Mutating a minibinder against a Mesorhizobium DUF2249 domain-containing protein

The target is a DUF2249 domain-containing protein from Mesorhizobium: MEDSMGGKARTNLQGRMAEPYDVRRLHPAKKQSAVMSMFDSLEPGHAISVVLDFDPARLKRRFEAFFADDFTWICLELGPREWLVEIGRRKPAR

The starting binder is: SIEEEIEEEIEEMIEELEELAEEIVENVDDKDEAEELIFELLQKFKEVMLERIEEKVPDDPELRKKMRRKVHHALFKLFIKIIEQLQ

The predicted pose of the binder on its target:
């Protein structure tokens, strides 16, 4: 039982990458907030991968406004039907 | 302590923002417009609060970074709550 992490972006014990969080099944009104909530739960240095069925440009601008350089955004699959994006939380510099 | 003082100010900011955001939601019919207005409102309060932290903690960079993250975190959580309420 592992409850030390808030997000779903960890590799399981078999060394496989965790499956991306898929918002396509969510009510349209909850898609952005679900992604934001998962990011909010991440420990610094960790990331989530998400599958989106909407153009994420507006969502990215939200992350930029709230986190500036403290997040990473890697678009792994470009639309127009679906986007696969890795959103990471940077560790504070030492 | 200064950390507790700043945390209290953050809580007061959140309470005020909740009231202002509710007024926007009640008075702006277009949900996308209301969301953008609320987003802009949060960014203005963020900037004020970050400036106050710089003023209150001039000699402790680690505490400033910690308190800045608390401000961002509180506002991000509030924004999530608001966009869920819009639908």

Nothing here is measured in a lab: every structure and every outcome is a computed prediction.

Problem 1. The starting binder is the first incumbent, or best design so far. Evaluate its mutations Q43W/F76K: is the prediction a better binder, a worse binder, or an equivalent one?

Solution. Equivalent, so the incumbent stays. Binder F76 lies against target M36, F39, D40, F63, F66 and F67. Lysine keeps part of that packing and forms a salt bridge with target D40, while binder W43 reaches target R61, E64 and A65. Gains and losses may cancel.

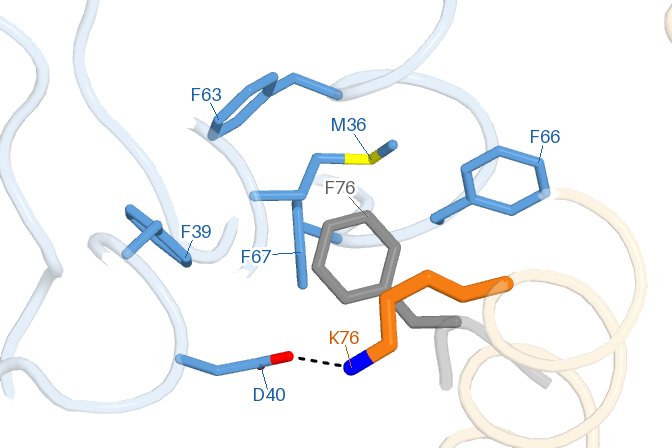
F76K beside target M36, D40, F66 and F67, with the old side chain gray, the new one orange and target residues blue. These views use one predicted model apiece and draw its polar contacts as dashes; only those that persist from model to model count as bonds in the text.

Problem 2. Does R69H improve complementarity at the interface with the target?

Solution. No, predicted binding is about unchanged, and the mutation is dropped. The binder trades packing against target P92 for a hydrogen bond to target D70, apparently an even exchange.

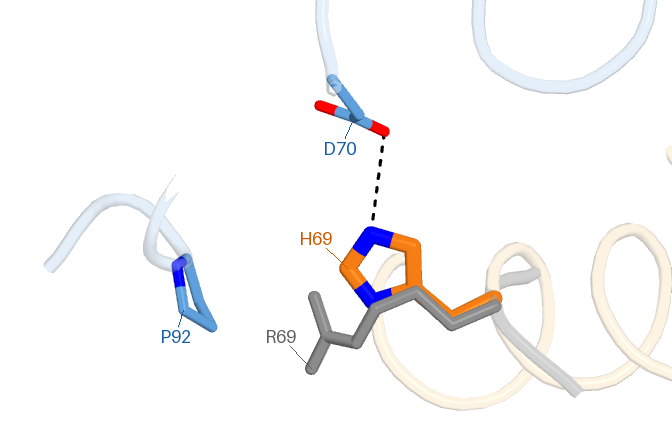
R69H with target D70 and P92.

Problem 3. Is predicted binding lower or higher after R69L/I80T?

Solution. Much lower. Binder L69 loses target P92 and only grazes D70, while binder T80 still touches target M36. Polar threonine may suit that methionine less well than isoleucine does, but the contacts do not explain so large a drop.

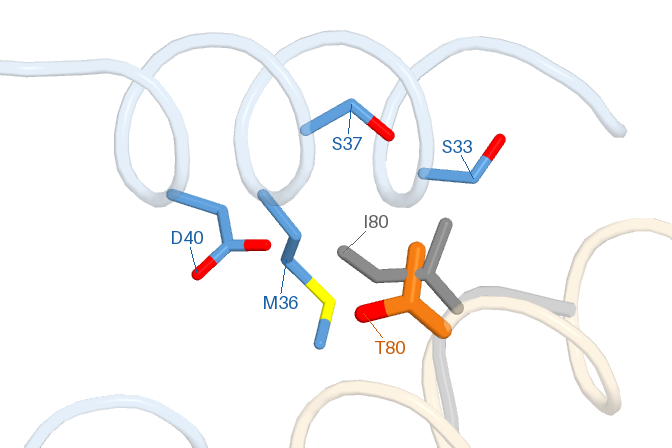
I80T with target S33, M36, S37 and D40.

Problem 4. Evaluate F76V: better binder, worse binder, or equivalent?

Solution. A worse binder, by prediction. Valine keeps target F66 and F67 but no longer reaches M36, F39, D40 or F63, and binder H72 loses its hydrogen bond to the target backbone. Hydrophobic character without reach seems insufficient here.

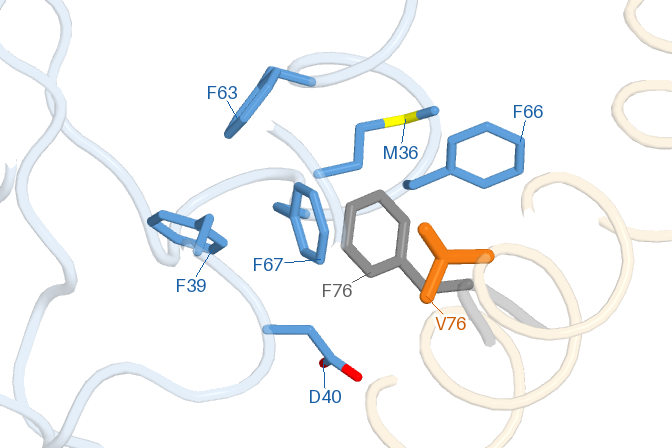
F76V among target M36, F39, F63, F66 and F67.

Problem 5. Does F79P improve the fit to the target?

Solution. No, predicted binding worsens sharply. Binder F79 rests against target M36, R62 and F66, whereas the variant cannot be placed reliably. Proline removes the aromatic ring and probably also distorts the binder's third helix.

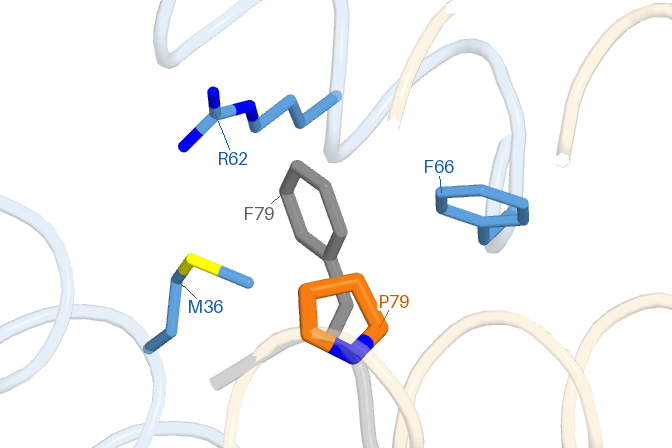
F79P with target M36, R62 and F66.

Problem 6. Is predicted binding lower or higher after K65Y/H73K?

Solution. Neither; it is essentially the same, and the incumbent stands. Binder Y65 meets target P92 and hydrogen-bonds to the backbone of A93. Perhaps offsetting this, binder R69 loses target P92 and binder position 73 gives up its hydrogen bond to target D40.

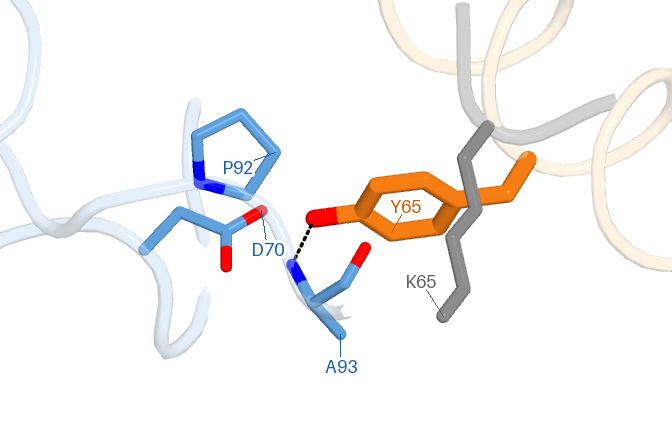
K65Y near target D70, P92 and A93.

Problem 7. Evaluate I80V/I83H: better, worse, or equivalent?

Solution. Predicted to be worse. Binder V80 still contacts target M36, while binder position 83 shifts from target S33 to Q32 and binder F76 loses target F39. Reduced hydrophobic bulk may loosen this helix's fit, though neither mutation is tested alone.

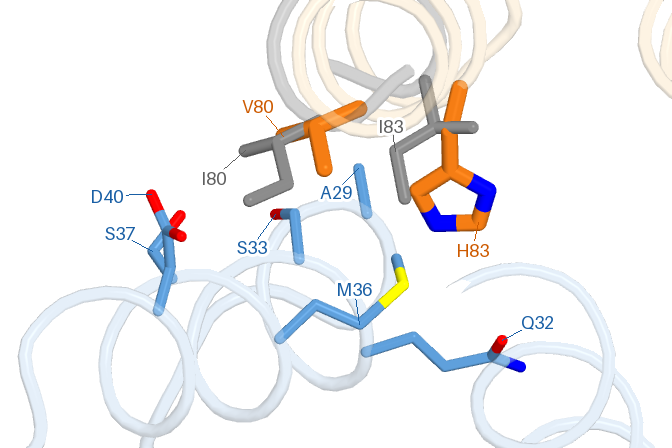
I80V/I83H with target Q32, S33 and M36.

Problem 8. Does F76H improve complementarity at the interface?

Solution. No, predicted binding becomes far worse, with no dependable model of the complex. Histidine keeps a ring but is smaller and more polar, probably a poor replacement for phenylalanine against the target's methionine and phenylalanines.

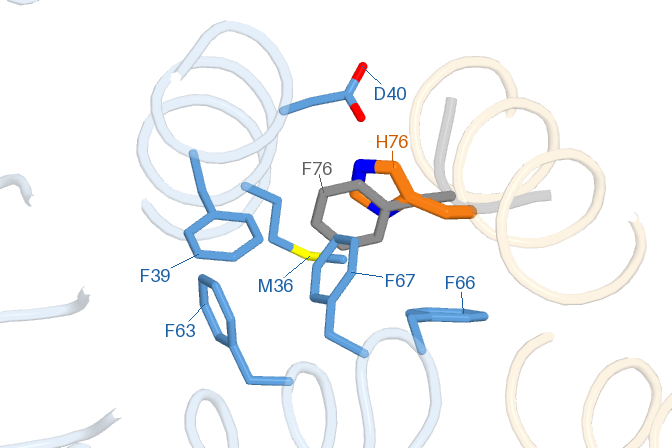
F76H with target M36, D40, F66 and F67.

Problem 9. Is predicted binding lower or higher after F76Y/Q87Y?

Solution. Higher, and this variant becomes the incumbent. Binder Y76 keeps ring contacts with target M36, D40, F66 and F67, and adds hydrogen bonds to S37 and the backbone of M36 and S37. Binder Y87 touches target A29, as glutamine does. Combining packing with hydrogen bonding at position 76 plausibly helps, but this round cannot divide the credit.

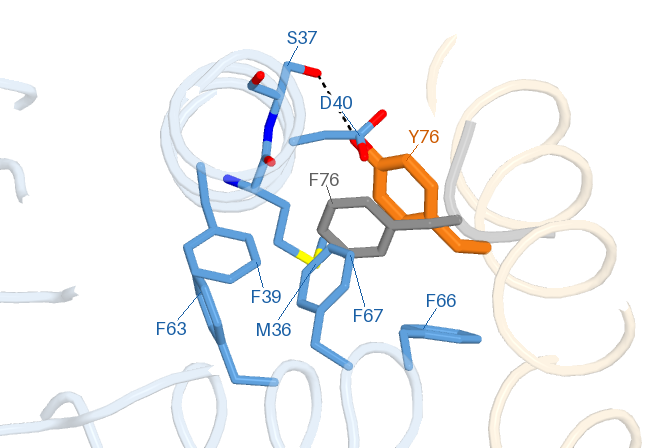
F76Y with target M36, S37, D40, F66 and F67.

Problem 10. Evaluate I83N/Y87E: better binder, worse binder, or equivalent?

Solution. A worse binder in the prediction. Binder position 83 loses its light touch on target A29, and binder position 87 leaves A29 for a salt bridge with target K30. Binder E35 also loses its hydrogen bond to target Q32. The new charge pair apparently cannot repay these losses.

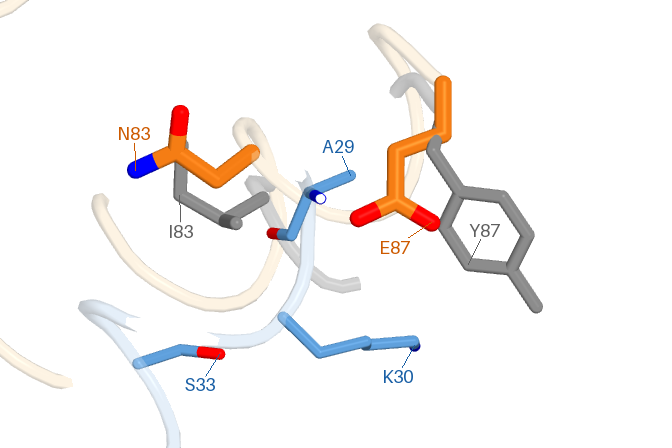
I83N/Y87E near target A29, K30 and S33.

Problem 11. Does E35Y improve complementarity with the target?

Solution. No, predicted binding falls steeply. Binder E35 forms salt bridges with target R58 and R62 and a hydrogen bond to Q32, while tyrosine merely brushes Q32 and R62. The bridge from binder D32 to target R58 disappears too. These arginines appear to need a negatively charged partner.

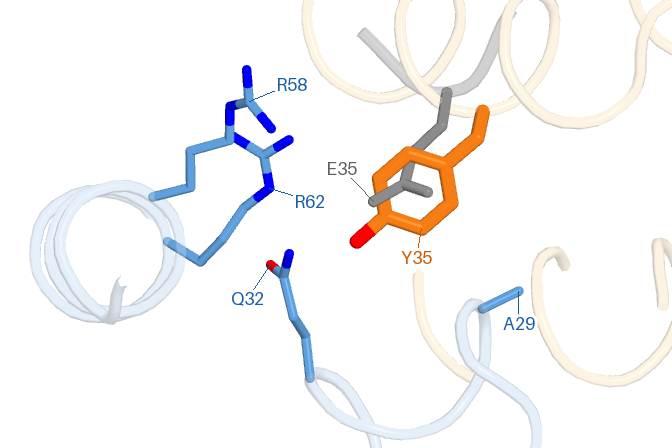
E35Y with target Q32, R58 and R62.

Problem 12. Is predicted binding lower or higher after Y76N/K77R?

Solution. Much lower, and the variant's placement is uncertain. In the incumbent, binder K77 hardly reaches target D40, whereas binder Y76 packs broadly and makes hydrogen bonds. Replacing that ring with short, polar asparagine is the likelier cause, although it is not isolated.

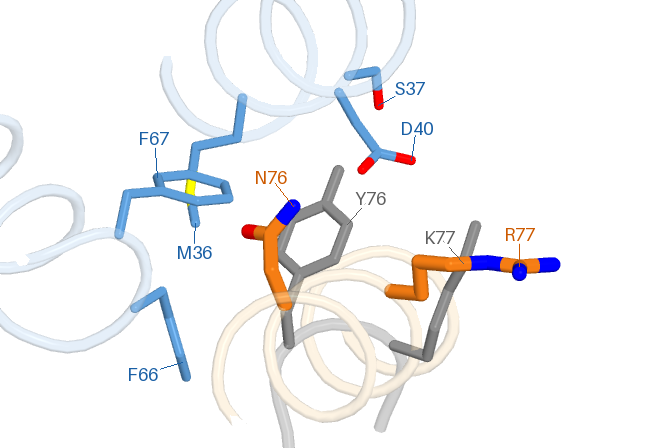
Y76N/K77R with target M36, S37, D40 and F66.

Problem 13. Evaluate K46I: better, worse, or equivalent?

Solution. Equivalent by prediction, so the binder keeps K46. Isoleucine exchanges a hydrogen bond to the backbone of target A65 for packing against target F66, which binder L75 stops touching. Contacts seem to be redistributed without net gain.

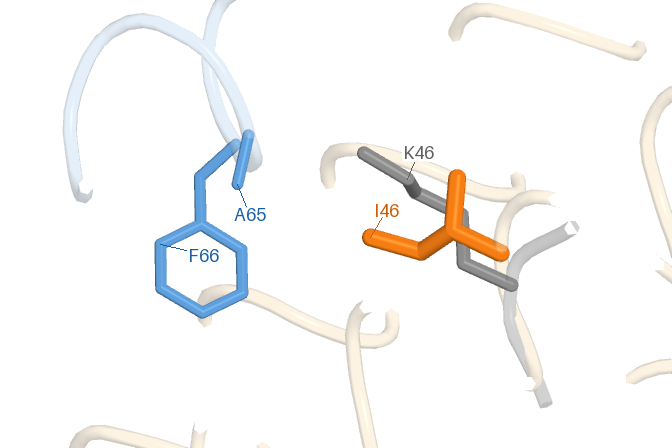
K46I beside target A65 and F66.

Problem 14. Does E36D/L42K improve the fit at the interface?

Solution. No, predicted binding worsens greatly, and no trustworthy bound arrangement emerges. In the incumbent, binder E36 pairs with target R58, R61 and R62, and binder L42 lies against target F66. Aspartate keeps the charge but shortens its reach, while lysine brings a charge to a hydrophobic contact. Either could be responsible.

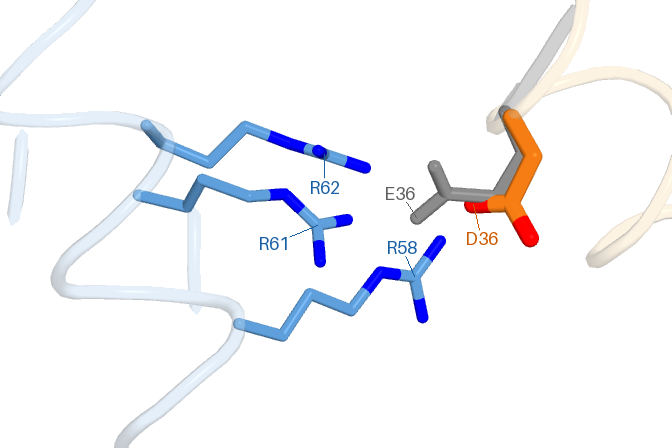
E36D, laid onto the earlier design's pose, with target R58, R61 and R62.

Problem 15. Is predicted binding lower or higher after H72N/H73Y?

Solution. Higher, and both mutations join the incumbent. Binder H73 only skims target D40, but tyrosine packs against it and forms a hydrogen bond. Binder N72 keeps target F66 while losing A68. Tyrosine's longer reach to the carboxylate may explain the gain, though the two mutations are only tested together.

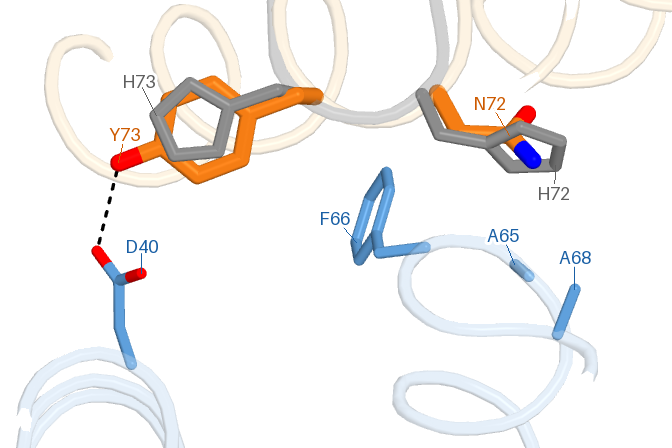
H72N/H73Y with target D40, F66 and A68.

Problem 16. Evaluate K31W: better binder, worse binder, or equivalent?

Solution. A better binder by prediction, and the new incumbent. Binder K31 has no lasting contact with the target, whereas tryptophan lies against target P28 and A29, whose small nonpolar side chains suit a broad ring. Hydrogen bonds also appear from binder D32, E35 and E84 to target R58, Q32 and K30, respectively. The gain probably comes from extending the interface.

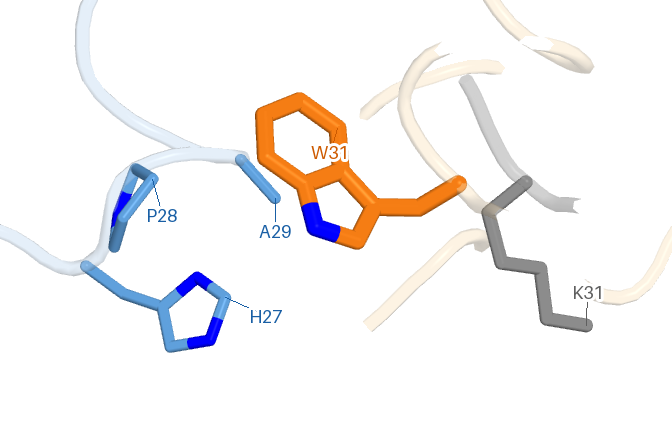
K31W near target H27, P28 and A29.

Problem 17. Does F79Y improve complementarity at the interface?

Solution. No, predicted binding is about the same, and the binder keeps F79. Tyrosine retains target M36 and F66 but loses R62, and binder E84 loses its hydrogen bond to target K30. The ring seems to do the work, with no benefit from the hydroxyl.

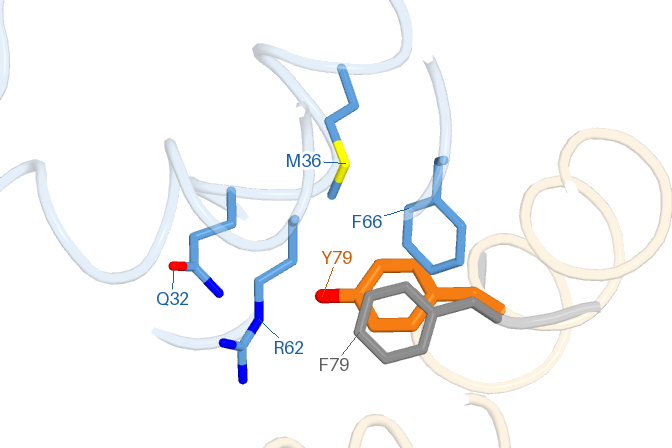
F79Y with target Q32, M36, R62 and F66.

The best design overall carries K31W/H72N/H73Y/F76Y/Q87Y and is predicted to bind far better than the start, with a confidently modelled interface. Its sequence is: SIEEEIEEEIEEMIEELEELAEEIVENVDDWDEAEELIFELLQKFKEVMLERIEEKVPDDPELRKKMRRKVNYALYKLFIKIIEQLY

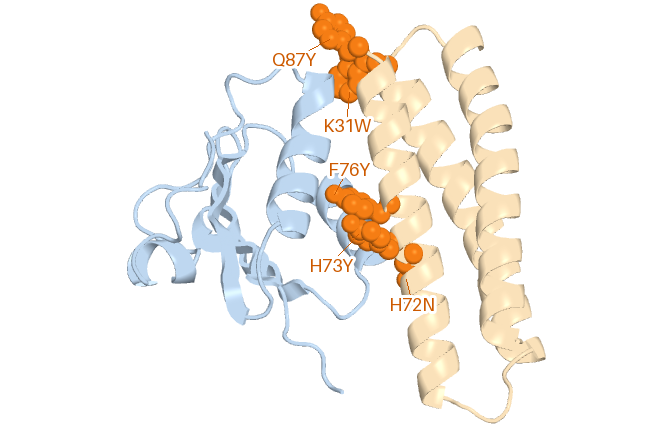
The final complex, with the target pale blue, the binder pale orange and side chains that differ from the start as orange spheres.

The predictions favor a binder that covers the target's hydrophobic surface around M36, F66 and F67. Binder F39, L42, L75, Y76, F79 and I80 supply that packing. Position 76 does best with a large aromatic side chain, tyrosine in the best design, and position 79 accepts phenylalanine or tyrosine. Beside this patch, they favor acidic residues at binder positions 32, 35 and 36, facing target R58, R61 and R62.

At the edges, the favored design adds aromatic residues: binder W31 against target P28 and A29, binder Y73 against target D40, and binder Y87 against target H27 and A29. Only the tryptophan's predicted benefit is shown on its own. Binder positions 46 and 69 tolerate isoleucine and histidine, respectively.

The predictions argue against valine or histidine at binder position 76, proline at 79 and trading the charge at 35 for a ring. Paired mutations also suggest avoiding asparagine at 76, a shorter acid at 36, a charge at 42, and smaller or more polar replacements for the isoleucines at 80 and 83.